An aspartate on a short helix is the most distinctive residue of this site on a bacterial phosphotyrosine protein phosphatase I domain-containing protein. Its negative charge lies near a threonine and a proline, and the surface continues past a glutamine-bearing loop to a helix rich in valine and alanine.

The target sequence is: MKVLFVCKANVGRSQVAQVRFEQLSNHESYCAGIGVAEQVAQRPSSKLKDIPNLRAVEYVKTKLGVDLSERDRRQLTPGMIDDMDLAIIIHDKAEWPDYLKEDGKVVFWDIPDTPGMDDEAAGKLWDQVQLRVKELVQEIG

The starting design, a helical minibinder of 67 residues, is: SREYSPKTRRNLEQLAKIPGMPEIFRRYDSPDEEVRAEAEELARSLGFSEAQIEAAADVFRELRARQ

This is the structural model for those sequences.
């Protein structure tokens, strides 16, 4: 299967999900963000190392042993969804763009973003993302 | 003139509605070579292939010309 993990900024939730899913399965996976291009158009770097807060990068390094610093953030497009068997949207449905509709391919995970959380709270939320990924892997086999 | 399938054209036109994408694709038409090269690399890193970048730029030019 090809599985796409999506959040808003493609920094935390979707990166954690993609890394963990890749570790736990032989399925192909990718990640993207709903609102990446808006940020990158004003400050032209898609690299995770160039964001102002690196705590998600450090979480993934510490908890999962993967260095994301040179990875690019990707902008979600309708074409990316067309290429996938499953798209997991880890972001508030009220903020979904018009081309996202929940259906048999597009699935919602109600796990909030981390702005305004301290590092411990953010880490627990990303632990929850890991648990949901493990459940997904057990479900799809 | 280039022709795209109806689905492909719809997907390319939807790119114009994504915040930030019109600005990036506008830079493809900059008279400054460095600005054009930066815009191409940025779009590629955001997940676009060279074919997708070229097709999007074509559609964006067409949409701008209609305004």
């Amino acid at each position: 299967m090809k599985v796409l993990f999506v959040c808003k900024a493609n920094v935390g939730r979707s990166q954690v999900a993609q890394v963990r899913f890749e570790q736990l399965s032989n399925h192909e996976s990718y990640c993207a963000g709903i609102g990446v291009a808006e940020q990158v158009a004003q400050r032209p770097s898609s690299k995770l190392k160039d964001i102002p807060n690196l705590r998600a990068v450090e979480y993934v390094k510490t908890k999962l042993g993967v260095d994301l610093s040179e990875r690019d953030r990707r902008q979600l497009t309708p074409g990316m969804i067309d290429d996938m068997d499953l798209a997991i949207i880890i972001h508030d449905k009220a903020e979904w763009p018009d081309y996202l509709k929940e259906d048999g391919k597009v699935v919602f995970w109600d796990i909030p973003d981390t702005p305004g959380m301290d590092d411990e709270a953010a880490g627990k939320l990303w632990d929850q993302v890991q648990l949901r990924v493990k459940e997904l892997v057990q479900e799809i086999g | 003139s280039r022709e795209y399938s109806p689905k492909t054209r719809r997907n390319l036109e939807q790119l114009a509605k994504i915040p930030g994408m019109p600005e990036i694709f506008r830079r493809y038409d900059s008279p400054d070579e460095e600005v054009r090269a930066e815009a191409e690399e940025l779009a590629r890193s955001l997940g676009f292939s060279e074919a997708q970048i070229e097709a999007a730029a074509d559609v964006f030019r067409e949409l701008r010309a209609r305004q």

All structures and binding outcomes described here come from computation, and none has been measured. Each mutant is compared with the parent sequence, meaning the best design up to that point. Edits are always in the binder.

## Mutant 1: Arg27Phe

Arg27Phe, in helix 2, is predicted to impair binding. The arginine donates a hydrogen bond to the backbone of target Ala41, which a phenyl ring cannot do. The mutant cannot be placed reliably on the target, so the loss of that bond is only a likely explanation. Arg27 stays.

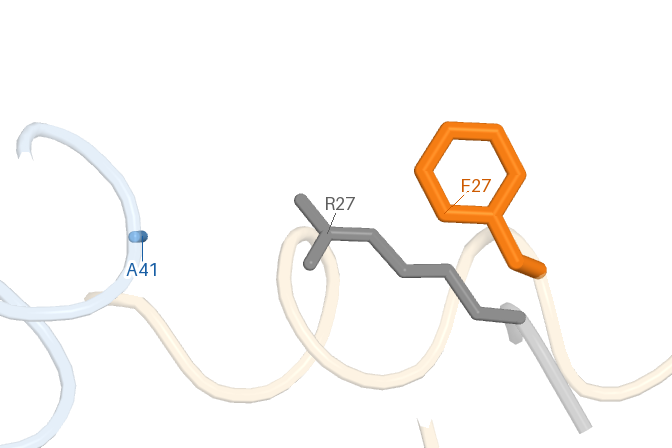
Arg27Phe beside target Ala41, with the old side chain in gray, the new one in orange and the target in blue. Dashes in these pictures mark polar contacts in a single prediction; some don't hold up in repeat predictions, and the text doesn't count them.

## Mutant 2: Pro19Lys

With Pro19Lys, in the loop after helix 1, predicted binding is essentially unchanged. Both residues rest against target Glu38 and share a main-chain hydrogen bond with it. The contact appears to depend little on the side chain, and the new positive charge forms no salt bridge. The edit is not adopted.

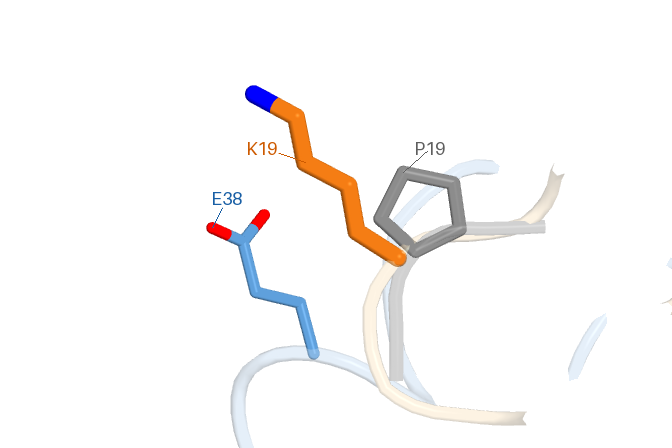
Pro19Lys beside target Glu38.

## Mutant 3: Leu42Ser

Leu42Ser, in helix 3, is predicted to improve binding. Leucine lies against target Val40 and Pro44, whereas serine only grazes them. Less nonpolar contact would ordinarily be a cost, so the contacts do not explain the gain. This mutant becomes the parent sequence.

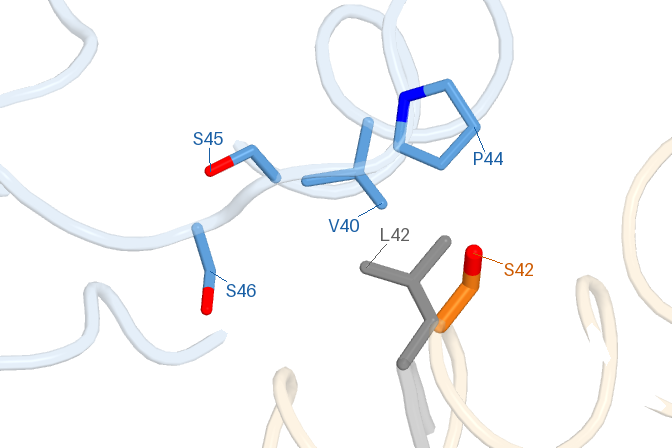
Leu42Ser with target Val40, Pro44, Ser45 and Ser46.

## Mutant 4: Lys7Ala/Glu38Ala

The predicted effect of Lys7Ala/Glu38Ala is negative. In the parent sequence, Lys7 of helix 1 forms a salt bridge with target Asp82, and the binder's Glu38, in helix 3, leans on target Pro44. Alanine offers neither the charge nor the reach, and no dependable binding arrangement emerges. Either truncation could be responsible, and both are discarded.

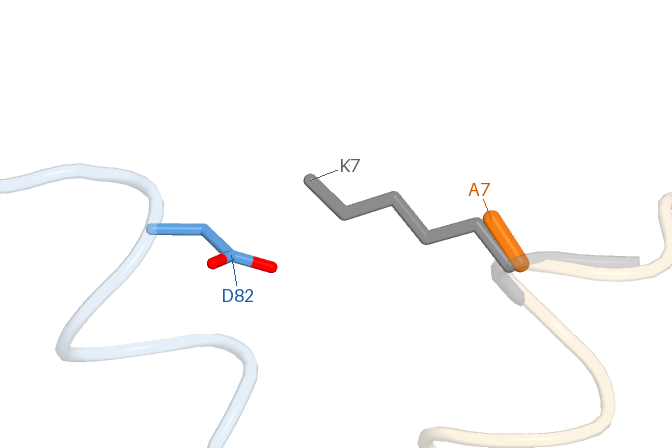
Lys7Ala near target Asp82, with the mutant overlaid on the pose of the parent sequence.

## Mutant 5: Glu38Gln/Phe48His

For Glu38Gln/Phe48His, predicted binding is much weaker. Before the edits, binder Glu38 contacts target Pro44, and Phe48, in the loop after helix 3, covers target Thr77. The mutant's position on the target is uncertain. The more polar histidine may be a poor partner for the threonine's methyl group, but its effect cannot be separated from the loss of charge at position 38. Neither edit is kept.

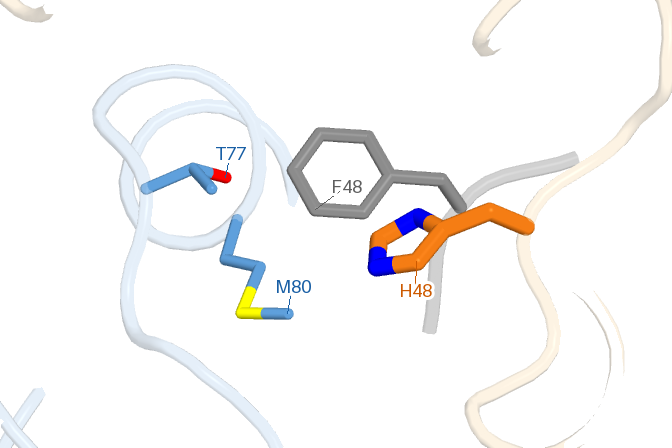
Phe48His near target Thr77 and Met80, overlaid on the pose of the parent sequence.

## Mutant 6: Glu38Ala/Ser42Glu

Glu38Ala/Ser42Glu is predicted to impair binding severely. Both helix 3 positions face target Pro44 in the parent sequence, and Ser42 also brushes target Val40. The mutant yields no trustworthy complex, though a carboxylate would plausibly be costly beside these nonpolar residues. Every mutant that replaces binder Glu38 has lost ground, but none changes it alone. The parent sequence stands.

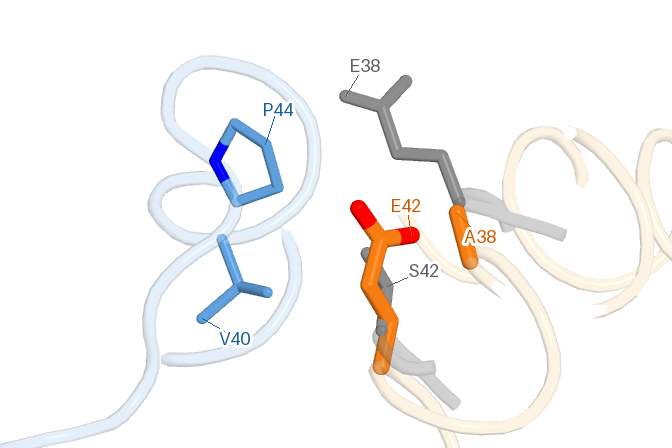
Ser42Glu and Glu38Ala with target Val40 and Pro44.

## Mutant 7: Asn11His/Gln14Ala

Asn11His/Gln14Ala, in helix 1, has a positive predicted effect. Histidine preserves the asparagine's hydrogen bond to target Asp82 while its packing shifts from target Pro78 to Gly79. Ala14 only skims Pro78, where glutamine made fuller contact, and binder Met21 leaves target Ala37. A ring that both packs and hydrogen-bonds may suit this spot, although either edit could supply the gain. Both are carried forward.

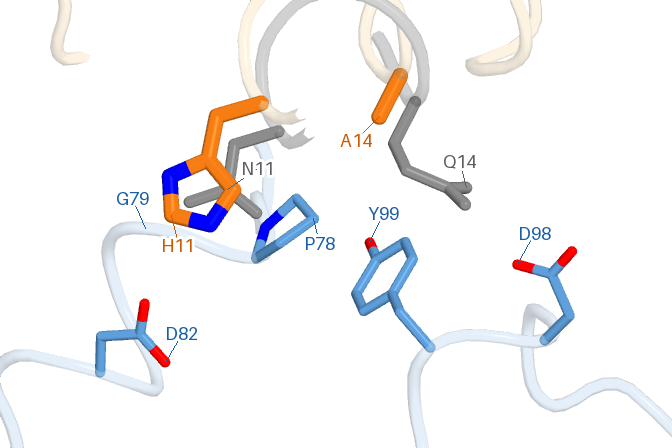
Asn11His and Gln14Ala with target Pro78, Gly79, Asp82, Asp98 and Tyr99.

## Mutant 8: His11Ser/Ser45Asn

With His11Ser/Ser45Asn, predicted binding is weaker. Ser11 holds no lasting contact, giving up the hydrogen bond to target Asp82 and the packing against Gly79, presumably because it is too short. In helix 3, binder Ser45 sits against target Ser46, whereas asparagine makes only glancing contact with target Ser46, Asp72, Arg73 and Arg74. Binder Met21 regains target Ala37, apparently without offsetting these losses. The edits are dropped.

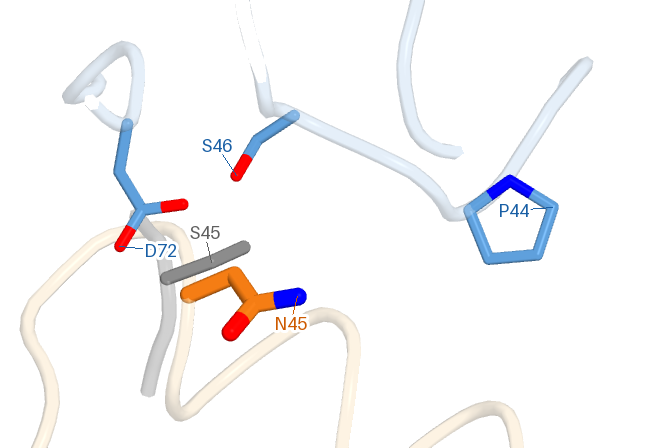
Ser45Asn with target Pro44, Ser46 and Asp72.

## Mutant 9: Glu33Pro/Ser42Leu

Glu33Pro/Ser42Leu, both in helix 3, is predicted to impair binding. Leucine again meets target Val40 and Pro44, and binder Met21 reaches target Ala37. However, His11 loses its hydrogen bond to target Asp82, and binder Glu38 parts from Pro44. Position 33 has no persistent target contact in either form, but proline lacks an amide hydrogen and may disturb the helix. The leucine, which reverses an earlier gain, may also contribute. Neither is retained.

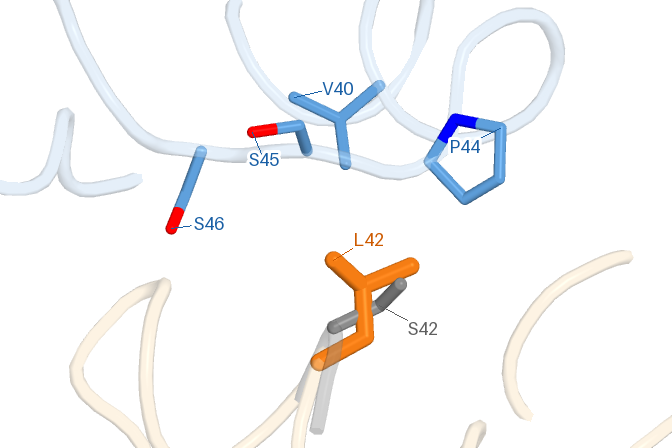
Ser42Leu with target Val40, Pro44, Ser45 and Ser46.

## Mutant 10: Pro19Lys/Val59Tyr

For Pro19Lys/Val59Tyr, predicted binding is stronger. Lys19 keeps the proline's packing and backbone hydrogen bond with target Glu38, and position 59, in helix 4, has no regular target contact before or after. Elsewhere, Ala14 settles onto target Pro78 and Ser42 hydrogen-bonds to the backbone of target Val40, while Leu15 loses target Thr77 and Leu46 loses target Val36. Since Pro19Lys alone is neutral in the starting design, an indirect effect of Tyr59 is plausible, although the background now differs. Both edits enter the parent sequence.

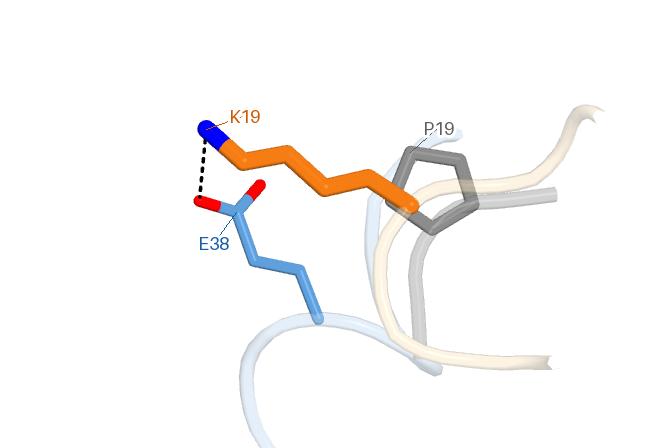
Pro19Lys next to target Glu38.

## Mutant 11: Lys19Arg/Leu46Asp

The predicted effect of Lys19Arg/Leu46Asp is strongly negative. In the parent sequence, Lys19 adjoins target Glu38, while Leu46 of helix 3 nestles among target Ala37, Val40 and Gln75 and shares a backbone hydrogen bond with Gln75. The mutant has no well-defined placement. Lysine to arginine is conservative, so the likelier cause is the aspartate, which would have to shed water to enter a largely nonpolar patch. Both edits are rejected.

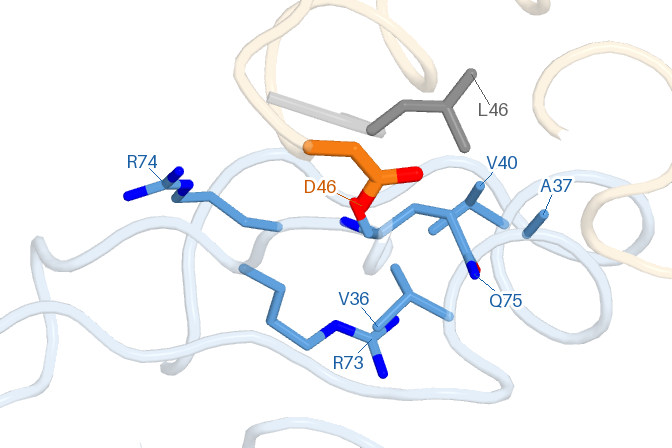
Leu46Asp among target Val36, Ala37, Val40, Arg73, Arg74 and Gln75, overlaid on the pose of the parent sequence.

## Mutant 12: Ile24Leu/Arg27Trp

Ile24Leu/Arg27Trp, in helix 2, is predicted to impair binding greatly. The original residues converge on target Ala41, Ile24 through nonpolar contact and Arg27 through a hydrogen bond to its backbone. No reliable complex is obtained for the mutant. The result echoes the earlier aromatic replacement of Arg27, but leucine's different branching may matter as well. The parent sequence is unchanged.

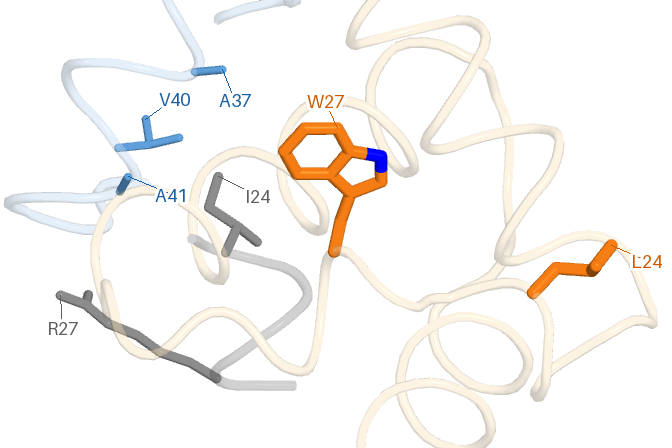
Ile24Leu and Arg27Trp near target Ala37, Val40 and Ala41, overlaid on the pose of the parent sequence.

## Mutant 13: Ile24Trp

With Ile24Trp alone, predicted binding is far weaker. Isoleucine fits against the small side chain of target Ala41, and the tryptophan mutant cannot be positioned with confidence. An indole is probably too bulky for the space between binder helix 2 and the target helix. Ile24 is retained.

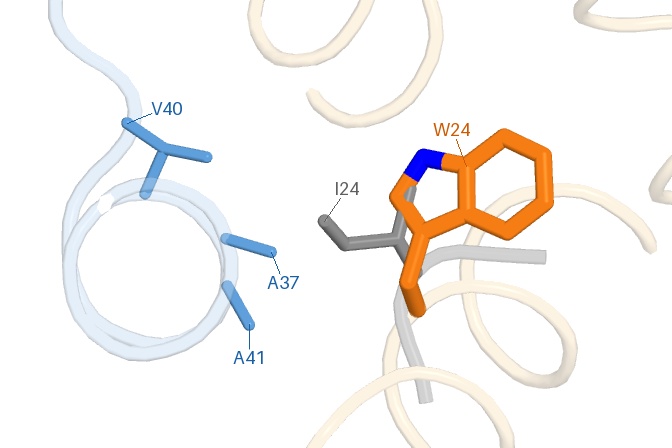
Ile24Trp near target Ala37, Val40 and Ala41, overlaid on the pose of the parent sequence.

## Mutant 14: Ile24Thr

Ile24Thr has a large negative predicted effect. Threonine shares isoleucine's beta branching but would present less carbon, along with a hydroxyl, to target Ala41. Again the bound arrangement is unresolved. Taken together, the substitutions at position 24 suggest a need for both nonpolar character and a particular size, and the isoleucine stays.

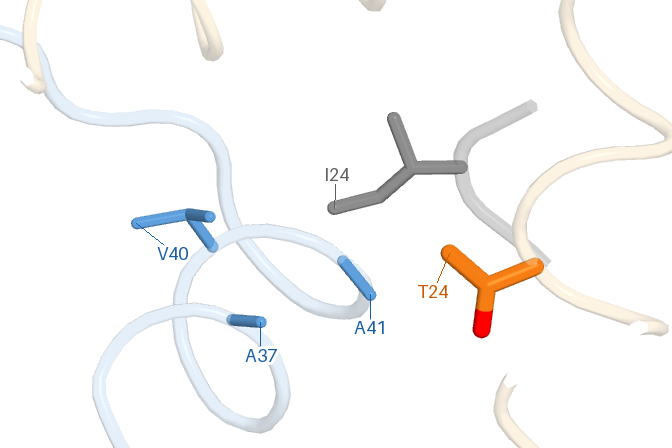
Ile24Thr near target Ala37, Val40 and Ala41, overlaid on the pose of the parent sequence.

## Mutant 15: Ser42Leu/Ala43Ile

Ser42Leu/Ala43Ile, in helix 3, is predicted to improve binding. Position 42 trades its hydrogen bond to the backbone of target Val40 for packing against target Val40, Pro44 and Ser45. Position 43 has no sustained target contact in either form. Binder Leu15, Met21 and Ser45 gain contact with target Thr77, Gln75 and Asp72 respectively, while Leu46 loses target Ala37.

Designs with Leu42 fare worse than those with serine in the earlier comparisons, so its value seems to depend on context. Ile43 may adjust the binder's internal packing, but it is not tested alone. The pair is carried forward.

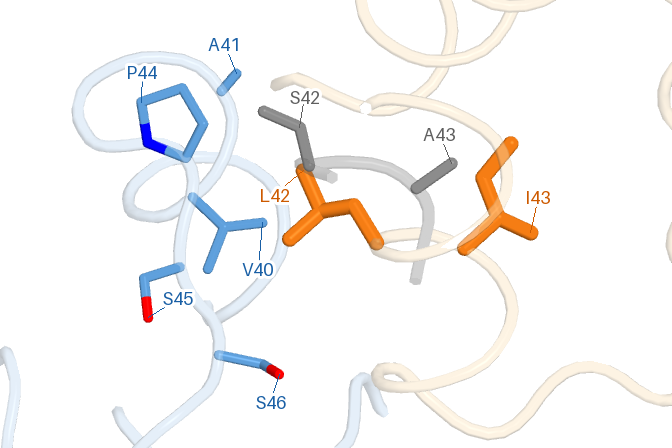
Ser42Leu and Ala43Ile with target Val40, Ala41, Pro44, Ser45 and Ser46.

## Mutant 16: Leu42Phe

After Leu42Phe, predicted binding is weaker. The ring keeps target Val40 but leaves target Pro44 and Ser45 for Val36, Ala37, Ser46 and Gln75. Binder Ile24 shifts from target Ala41 to Val40, Arg27 gains a hydrogen bond to the Val40 backbone, and binder Glu23 meets Ala41. Leu46 loses target Val36, and Lys17 loses a salt bridge with target Asp98. The larger side chain appears to win its contacts by displacing its neighbours, and leucine is kept.

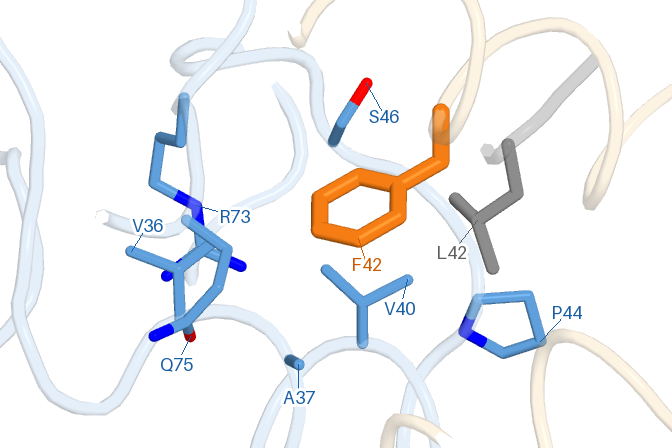
Leu42Phe with target Val36, Ala37, Val40, Pro44, Ser46, Arg73 and Gln75.

## Mutant 17: His11Asp/Leu15Phe

The predicted effect of His11Asp/Leu15Phe, in helix 1, is negative. Where histidine hydrogen-bonds to target Asp82 and touches Pro78, aspartate brings a negative charge close to that of Asp82. Phe15 contacts target Thr77 as leucine does. Binder Arg10 gains a salt bridge with Asp82 and binder Ser45 a hydrogen bond to target Ser46, while Met21 loses target Gln75. Charge repulsion is the most natural reading, though the phenylalanine may share responsibility. Neither edit is adopted.

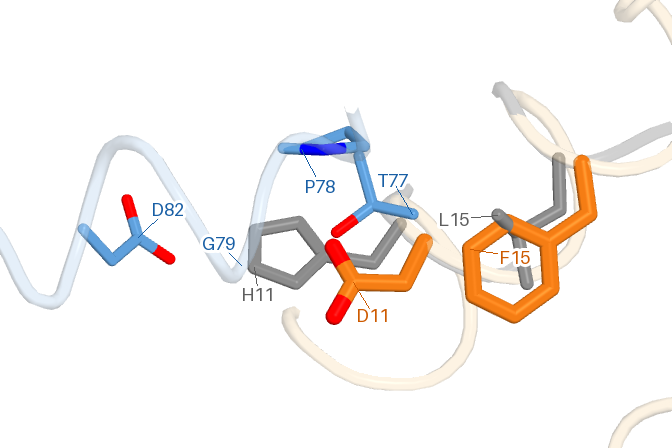
His11Asp and Leu15Phe with target Thr77, Pro78, Gly79 and Asp82.

## What the predictions favor

The best design overall is mutant 15, whose predicted binding is far stronger than that of the starting design and whose interface is modelled with confidence. It carries Asn11His/Gln14Ala/Pro19Lys/Ala43Ile/Val59Tyr, with position 42 back at its original leucine.

Its sequence is: SREYSPKTRRHLEALAKIKGMPEIFRRYDSPDEEVRAEAEELIRSLGFSEAQIEAAADYFRELRARQ

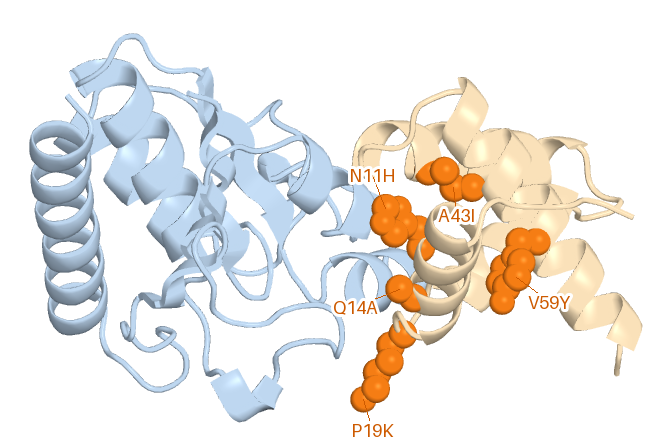
The final complex, with the target in pale blue, the binder in pale orange and the side chains that differ from the start as orange spheres.

Against the target helix bearing Val36, Ala37, Val40 and Ala41, the predictions favor medium-sized aliphatic side chains. The clearest case is binder Ile24, where both a bulkier and a smaller, more polar residue are very costly. Leu46 appears to play a similar part, and Arg27 adds a hydrogen bond to the target backbone. Position 42 takes serine or leucine depending on the surrounding sequence.

Around target Asp82, the favored partners are cations and hydrogen-bond donors, here Lys7 and His11, while Lys17 pairs with target Asp98. Binder positions 19 and 46 also form backbone hydrogen bonds with target Glu38 and Gln75 respectively, and position 19 does so with either proline or lysine. Ile43 and Tyr59 accompany gains without steady target contact, which suggests that positions outside the interface deserve attention too.

The predictions disfavor aromatic replacements at binder positions 24, 27 and 42. On the less direct evidence of paired edits, they also disfavor acidic residues at 11, 42 and 46, shortening the side chains that reach target Asp82, proline at 33, and replacing binder Glu38 or Phe48.